# Meeting a Greasy Patch Ringed by Charge

The small sulfur carrier subunit of molybdopterin synthase, here from Flavobacterium, poses a mixed chemical problem. At the chosen site, oily residues (F10, I12, L76, F79) sit among charged ones (K8, D15, E46, E72), beside a flexible glycine-ending tail. A binder must cover the grease without stranding the charges.

Target: MMDILTVKYFGILADIAQKNEEQFPLDITDSSLKRLQSKLEICYPEMKNIPYVIAVNQSIVNTKEKLKHNDELALLPPFSGG

The binder is an antibody Fv, and its starting design is the first template.

Starting design: VH: EVQLQQSGPELVKPGASVKMSCKASGYNFTDYQIHWVKQKPGQGLEWIGYILPYLDIIKYNEKFKGKATLTSDKSSSTAYMELSSLTSEDSAVYYCARGSAFDYWGQGTLVTVSA VL: DIVMTQSPATLSVTPGDRVSLSCRASQSVSSLLHWYRQKSHESPRLLIKYASTLESGIPSRFSGSGSGSDFTLSINSVEPEDVGVYYCQNVYNNVYTFGSGTKLEIK

The two are predicted to dock like this:
Amino acid sequence: MMDILTVKYFGILADIAQKNEEQFPLDITDSSLKRLQSKLEICYPEMKNIPYVIAVNQSIVNTKEKLKHNDELALLPPFSGG
Amino acid sequence: EVQLQQSGPELVKPGASVKMSCKASGYNFTDYQIHWVKQKPGQGLEWIGYILPYLDIIKYNEKFKGKATLTSDKSSSTAYMELSSLTSEDSAVYYCARGSAFDYWGQGTLVTVSA
Amino acid sequence: DIVMTQSPATLSVTPGDRVSLSCRASQSVSSLLHWYRQKSHESPRLLIKYASTLESGIPSRFSGSGSGSDFTLSINSVEPEDVGVYYCQNVYNNVYTFGSGTKLEIK
Repeated sequence: MMDILTVKYFGILADIAQKNEEQFPLDITDSSLKRLQSKLEICYPEMKNIPYVIAVNQSIVNTKEKLKHNDELALLPPFSGG
Repeated sequence: EVQLQQSGPELVKPGASVKMSCKASGYNFTDYQIHWVKQKPGQGLEWIGYILPYLDIIKYNEKFKGKATLTSDKSSSTAYMELSSLTSEDSAVYYCARGSAFDYWGQGTLVTVSA
Repeated sequence: DIVMTQSPATLSVTPGDRVSLSCRASQSVSSLLHWYRQKSHESPRLLIKYASTLESGIPSRFSGSGSGSDFTLSINSVEPEDVGVYYCQNVYNNVYTFGSGTKLEIK
């Protein structure tokens, strides 16, 4: 049984990815949010130009975080005015 | 079937406020933005803003900041828009639409501002 | 801000004609461009997304092309039901912009 992550894309991020969600094997990322983010930006280079926000299980993260099996990541459009 | 059902027409006086609704069904309400679009009679489409119910993330077109206020109620799968300090320039049909590609649209809410 | 310019403003055609509608963005928007048709007294309807992807349920006579700043919606054989106003729309820096519209009418 493979451990997985679900990535959901919202707004302009969904347009760039041309999908609303996809799954990734957890072990490809060394359970690292930073490494997952890097892989996403390789797959979808236009995301580098968008100051998107990441939430893990509906909580916005602003520090390095270790990912777990069945974690849900959301790539969210930038907040208005911060 | 995905549907966006908007509230009925409004006849209001200048200076008043109006709040209209957009009830979503047939999909998970928190998964998509709800956009609002203005269309004056015989004119084109103008984007007002969106709300993303997932975390209540809101973005306004700068032209509508202070004019429009967007909210949502996850328990009823309903998005709301309130227009304040109404003038005749606010007389229009207002649409809600789903997602960044606007793949589903409500039927529109006609707002008429008349003295 | 992005300015979206559609041409022509009005296009009068005969059923069966091949037509092309132009949408030009003032800056590159990649393929983040969508096309809508609004029939009289109706809500707009999505036809083409991401410049060239046909929306489910839309007849195959519709197609979209272009990237960057110049986009085209094509109808290879116009039918009477295609009468309406066609809008392009893009997103750039999380700001959504509609074009001015092209009115398609039957002679």

Residues marked HC or LC belong to the binder's heavy or light chain; unmarked ones are the target's. Numbering runs sequentially along each chain. Structures and outcomes alike are computed: every change in binding described here is a prediction, not a measurement.

## N20 and the D15 edge

The first variant is HC Y32F/LC Y50V. In the template, HC Y32 hydrogen-bonds to N20 and packs against it, while LC Y50 lies on D15 and Q18. The variant outperforms the template in silico and replaces it, so F32 and V50 carry forward. F32 keeps the N20 packing without the hydrogen bond, and V50 still covers D15 but leaves Q18. Elsewhere, HC S100 gains contact with I12. Perhaps neither tyrosine hydroxyl was worth its cost in lost water, though the edits were not separated.

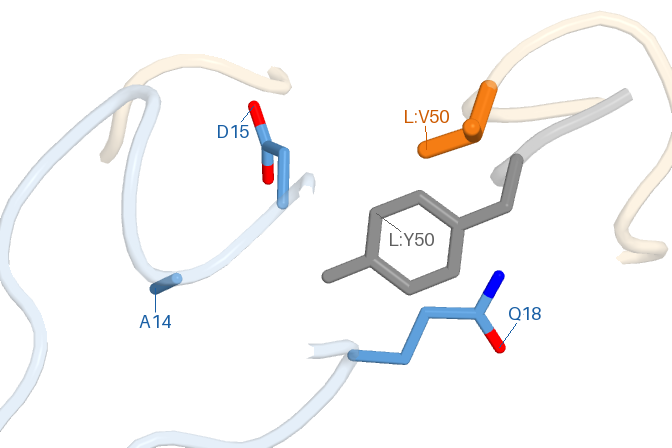
Close-up of LC Y50V near A14, D15 and Q18, with the old side chain gray, the new one orange and the target's residues blue. The close-ups each come from a single predicted structure, whose polar contacts are dashed; the discussion ignores those that don't recur across predictions.

## F10, I12 and their charged neighbors

Next comes HC L52P/HC I57V/LC S31H/LC Y96I. HC L52 packs on F10 and P77, and HC I57 on L76 and F79; LC S31 and LC Y96 only graze E46 and I12. This variant underperforms by a wide margin in silico, and the template stands. The model does not place it reliably, so its new contacts cannot be read. Proline's rigid ring may suit position 52 poorly.

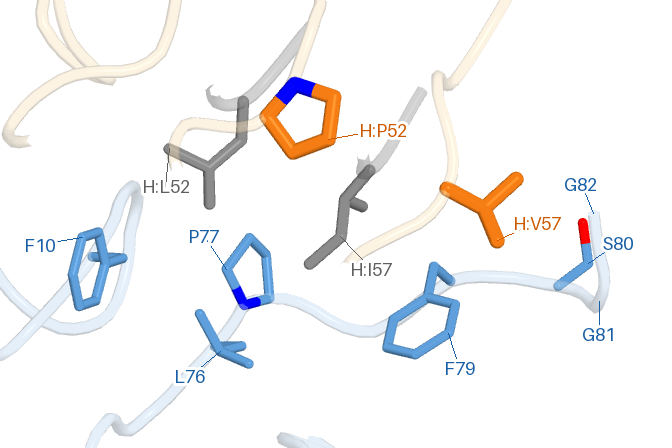
HC L52P and HC I57V laid onto the earlier design's pose, with F10, L76, P77, F79, S80, G81 and G82.

HC Y54N/HC L55Y/HC S100V/LC V91D changes four contact residues. HC Y54 spans F10, Q58, A74 and L76 and hydrogen-bonds to E72; HC L55 packs on Q58; HC S100 hydrogen-bonds to D15 and to the backbone of G11 and I12; LC V91 packs on I12. The predicted result is far worse, and the template is kept. Again the pose is uncertain. One likely problem is LC D91, which would put a negative charge against oily I12.

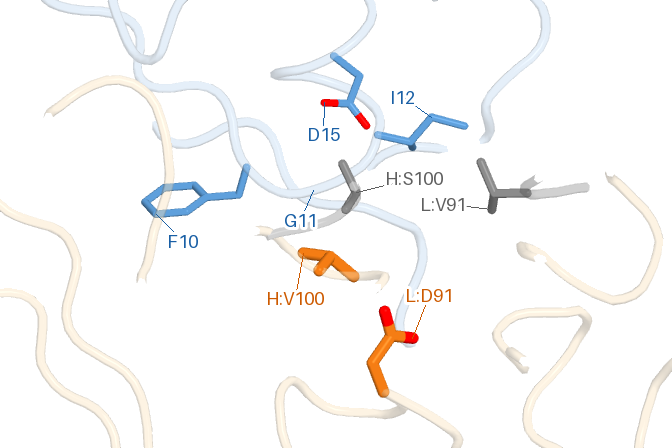
Close-up of HC S100V and LC V91D, with F10, G11, I12 and D15.

In HC D31R/HC Y54K/HC S100A/LC L32M, the edits reach HC D31, which forms a salt bridge with K8, and LC L32, which packs on I12 and I16, along with HC Y54 and HC S100. The variant falls far short of the template in silico and is dropped. No trustworthy arrangement emerges, but R31 would face K8 with a like charge, a plausible penalty.

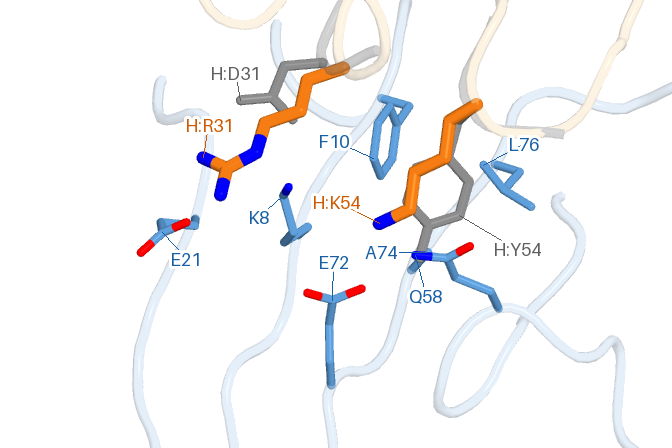
HC Y54K and HC D31R laid onto the earlier design's pose, with K8, F10, E21, Q58, E72, A74 and L76.

HC L55K/HC A101P/LC L32F/LC T53S touches two firm contacts, HC L55 on Q58 and LC L32 on I12 and I16, and two faint ones, HC A101 near D15 and LC T53 near Q18. It too is predicted to be much worse, leaving the template unchanged. The modelled pose is too unsure to assign a cause; the larger ring of F32 may crowd the space leucine fills.

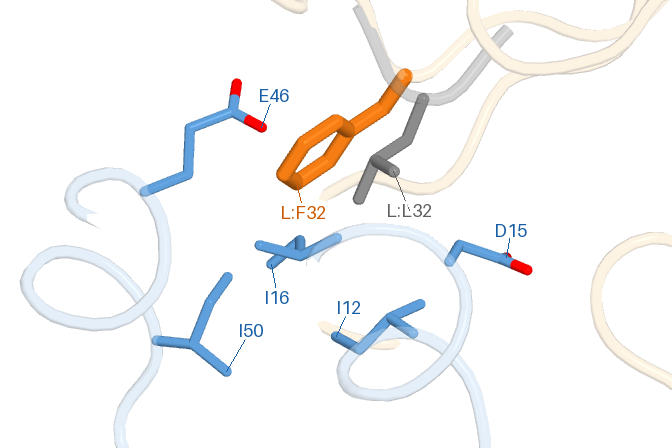
LC L32F laid onto the earlier design's pose, with I12, D15, I16, E46 and I50.

## D15 again, then K8 and the oily center

HC G99D/LC V50Y returns the light-chain tyrosine and adds an acid at HC G99, which has no steady contact with the target. The variant underperforms the template in silico, though not drastically, and is not adopted. Y50 recovers Q18 as well as D15, but HC S100 loses its contacts with I12 and HC L55 leaves Q58. D99 touches nothing steadily, so the extra packing at Y50 apparently does not make up for what is lost.

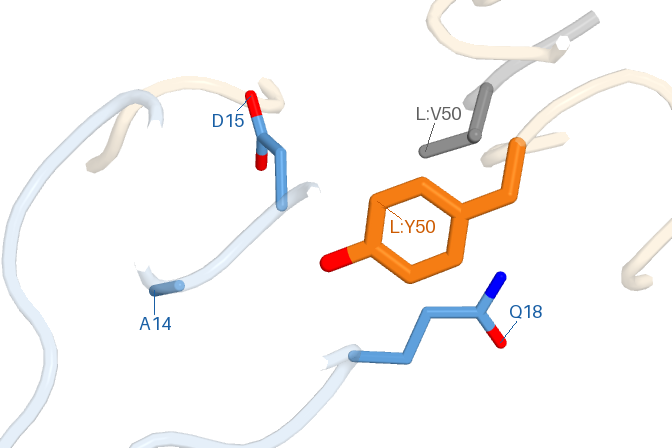
Close-up of LC V50Y, with A14, D15 and Q18.

HC D31F/HC Q33L swaps the K8 salt bridge for an aromatic ring, and a glutamine lightly touching G11 and P77 for leucine. Predicted binding drops sharply, and the template holds. The variant's pose is unreliable, but F31 has no charge to offer K8, which probably matters.

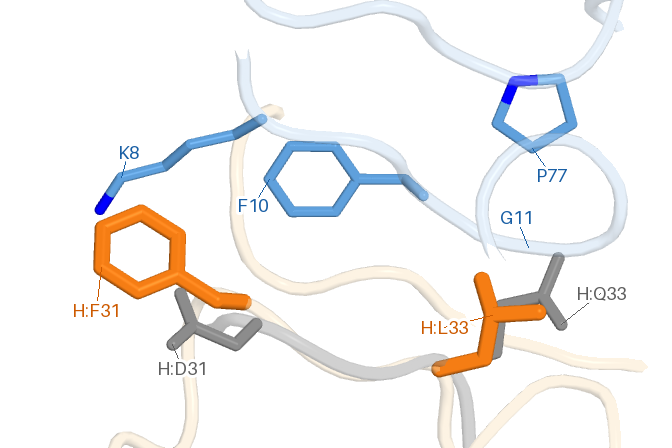
Close-up of HC D31F and HC Q33L, with K8, F10, G11 and P77.

HC D31E/HC Y50T/LC L32G/LC Y96L keeps the charge at 31 while lengthening the side chain. It also trims HC Y50, which grazes P77 and P78, LC L32 on I12 and I16, and LC Y96 beside I12. The computed outcome is far worse, and the template remains. Here the contacts are readable: E31 no longer pairs with K8 and sits near E21, a like charge, while G32 scarcely reaches I12. Losing both the salt bridge and the leucine's bulk is a reasonable explanation.

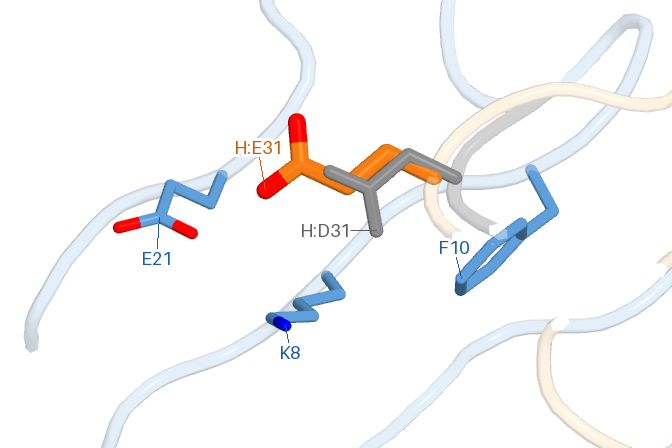
Close-up of HC D31E, with K8, F10 and E21.

HC Y54F/LC S30E/LC L32R/LC Y96I removes only a hydroxyl from HC Y54, the residue that spans F10 to L76 and bonds to E72. LC S30 has no steady contact, LC L32 covers I12 and I16, and LC Y96 grazes I12. In silico the variant trails badly, so nothing carries over. The pose is not dependable; R32 would bring charge to an oily spot, a likely cost.

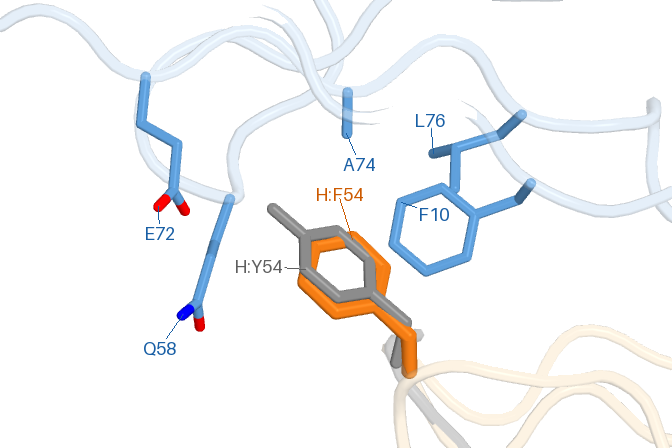
Close-up of HC Y54F, with F10, Q58, E72, A74 and L76.

HC L52I/HC Y54W/LC S30R/LC S31R reshapes the pair over F10 and places two positive charges near E46, which LC S31 only brushes. This variant also scores far below the template by prediction and is set aside. No contacts can be trusted. Tryptophan is aromatic but bulkier than tyrosine, so size may be the difficulty.

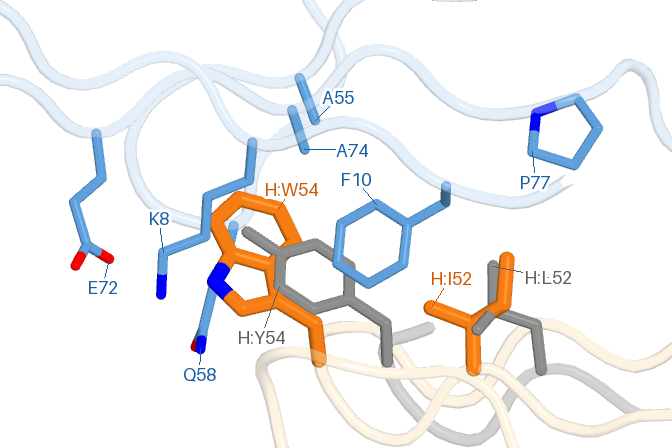
Close-up of HC Y54W and HC L52I, with K8, F10, A55, Q58, E72, A74 and P77.

## Q58, the G11–D15 stretch and F10

HC L55A/HC A101T is a smaller change: HC L55 packs on Q58, and HC A101 lies close to D15 with little contact. The variant is nonetheless predicted to be much worse, and the template stays. A55 loses Q58 and only skims L76, while T101 remains a faint neighbor of D15. Alanine is probably too short here, though T101 could share the blame.

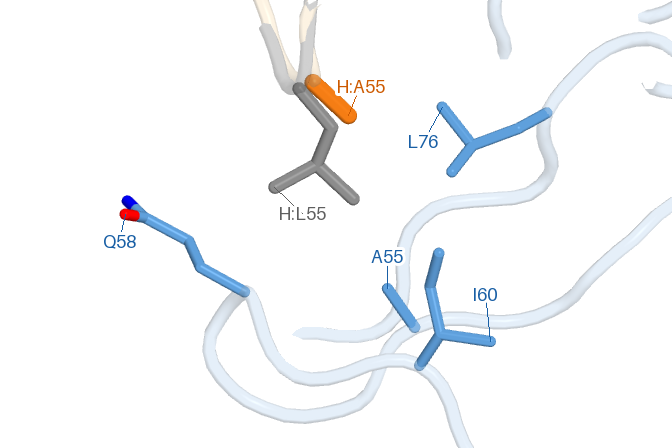
Close-up of HC L55A, with A55, Q58, I60 and L76.

HC T30A/HC L52W/HC Y54F/HC S100I alters HC T30, which grazes F10, and three major contacts: HC L52 on F10 and P77, HC Y54, and HC S100. The variant underperforms heavily in silico, with the template unaltered. Its placement is unclear, but I100 cannot make serine's side-chain hydrogen bonds and is far larger.

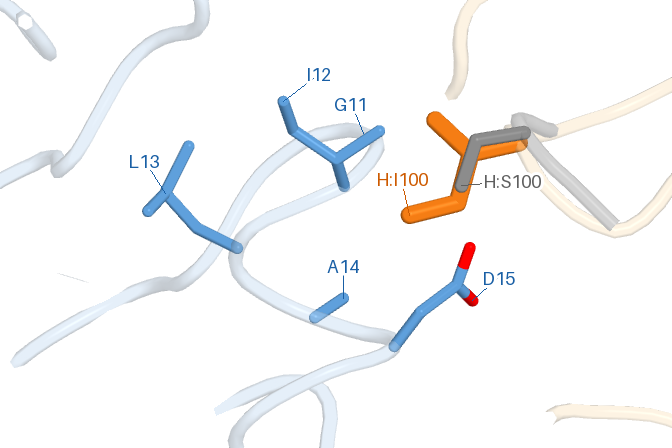
HC S100I laid onto the earlier design's pose, with G11, I12, L13, A14 and D15.

HC L52F/LC S31D pairs a larger oily side chain over F10 and P77 with an acid close to E46. The prediction is again far worse, and the template is retained. Without a dependable pose, the likeliest guess is repulsion between D31 and E46, with F52's bulk another candidate.

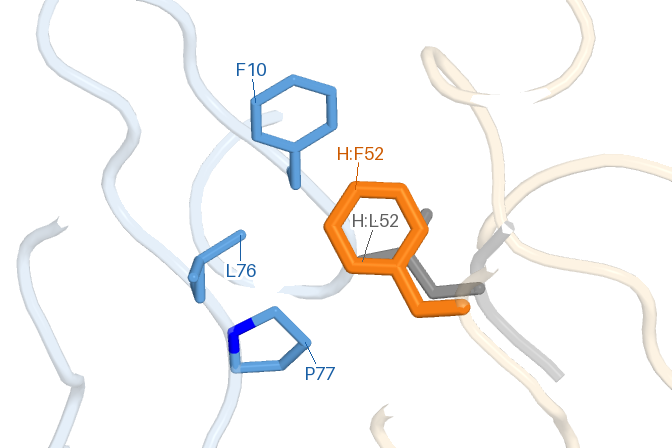
Close-up of HC L52F, with F10, L76 and P77.

## The tail and the D15 loop

HC F32N/LC N94L exchanges an aromatic on N20 for a polar residue, and a polar residue for an oily one. LC N94 packs on P78 and hydrogen-bonds to its backbone. The variant does far worse than the template in silico, and neither edit is kept. N32 has no steady contact; L94 gains I50 and P51 but gives up the hydrogen bond, and HC S100 loses its bonds to G11 and I12. Added grease apparently cannot offset those losses.

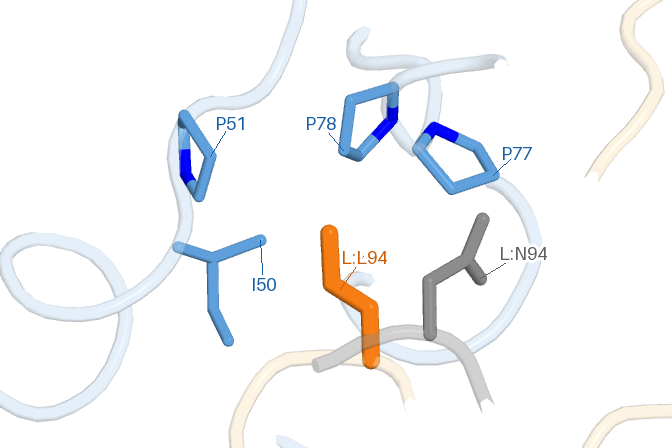
Close-up of LC N94L, with I50, P51, P77 and P78.

HC I57S/HC I58L/HC S100G/LC T53N edits HC I57 on L76 and F79, HC I58 with no steady contact, HC S100 with its several hydrogen bonds, and LC T53 barely at Q18. It outperforms the template in silico, and all four edits carry forward. S57 keeps F79 but not L76, and G100 only grazes G11 and D15. In return, N53 hydrogen-bonds to Q18, while the backbones of L58 and HC A101 hydrogen-bond to S80 and D15. These new bonds may repay the lost ones, but no single edit can claim the gain.

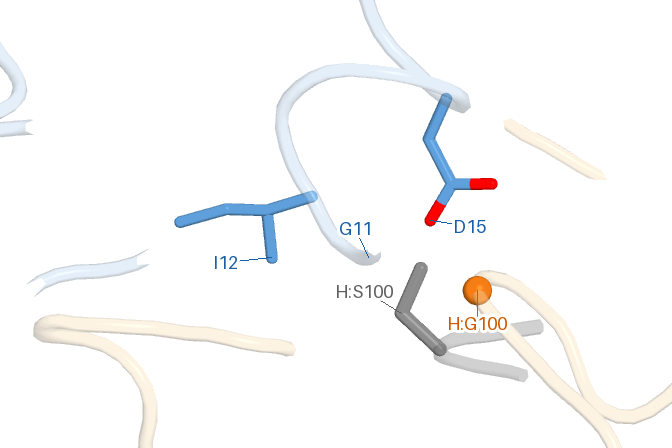
Close-up of HC S100G, with G11, I12 and D15.

This is the overall best design, predicted to be far better than the start, with a moderately confident interface.

Final design: VH: EVQLQQSGPELVKPGASVKMSCKASGYNFTDFQIHWVKQKPGQGLEWIGYILPYLDSLKYNEKFKGKATLTSDKSSSTAYMELSSLTSEDSAVYYCARGGAFDYWGQGTLVTVSA VL: DIVMTQSPATLSVTPGDRVSLSCRASQSVSSLLHWYRQKSHESPRLLIKVASNLESGIPSRFSGSGSGSDFTLSINSVEPEDVGVYYCQNVYNNVYTFGSGTKLEIK

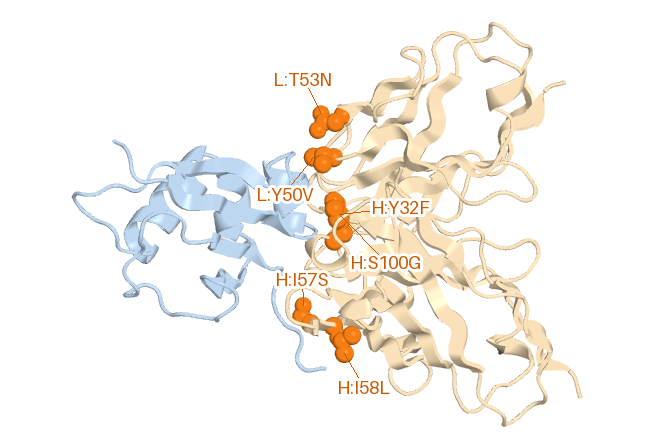
The whole final complex, target pale blue and binder pale orange, with side chains that differ from the start as orange spheres.

## What this target wants

The predictions favor an oily, aromatic center held by polar contacts at its rim. HC Y54 and HC L52 cover F10, and LC L32 and LC V91 cover I12. Every replacement tried at these four positions sits in a far worse variant, including close relatives such as Y54F and L52I, but always beside other edits, so the exact tolerance is unknown. HC L55, on Q58, shows the same pattern.

At the rim, HC D31 should stay a short acid for K8: arginine, phenylalanine and even glutamate all appear in far worse variants. LC N94 is best left polar for P78's backbone, and LC N53 suits Q18. HC 32 favors phenylalanine over asparagine on N20, while LC 50 favors compact valine over tyrosine beside D15. At HC 100, glycine appears in the best design, while alanine, valine and isoleucine appear only in poorer ones.

The predictions advise against charge facing I12, a positive charge facing K8, and extra bulk over F10. Acids near D15 or E46 also look risky, though no variant tests them alone.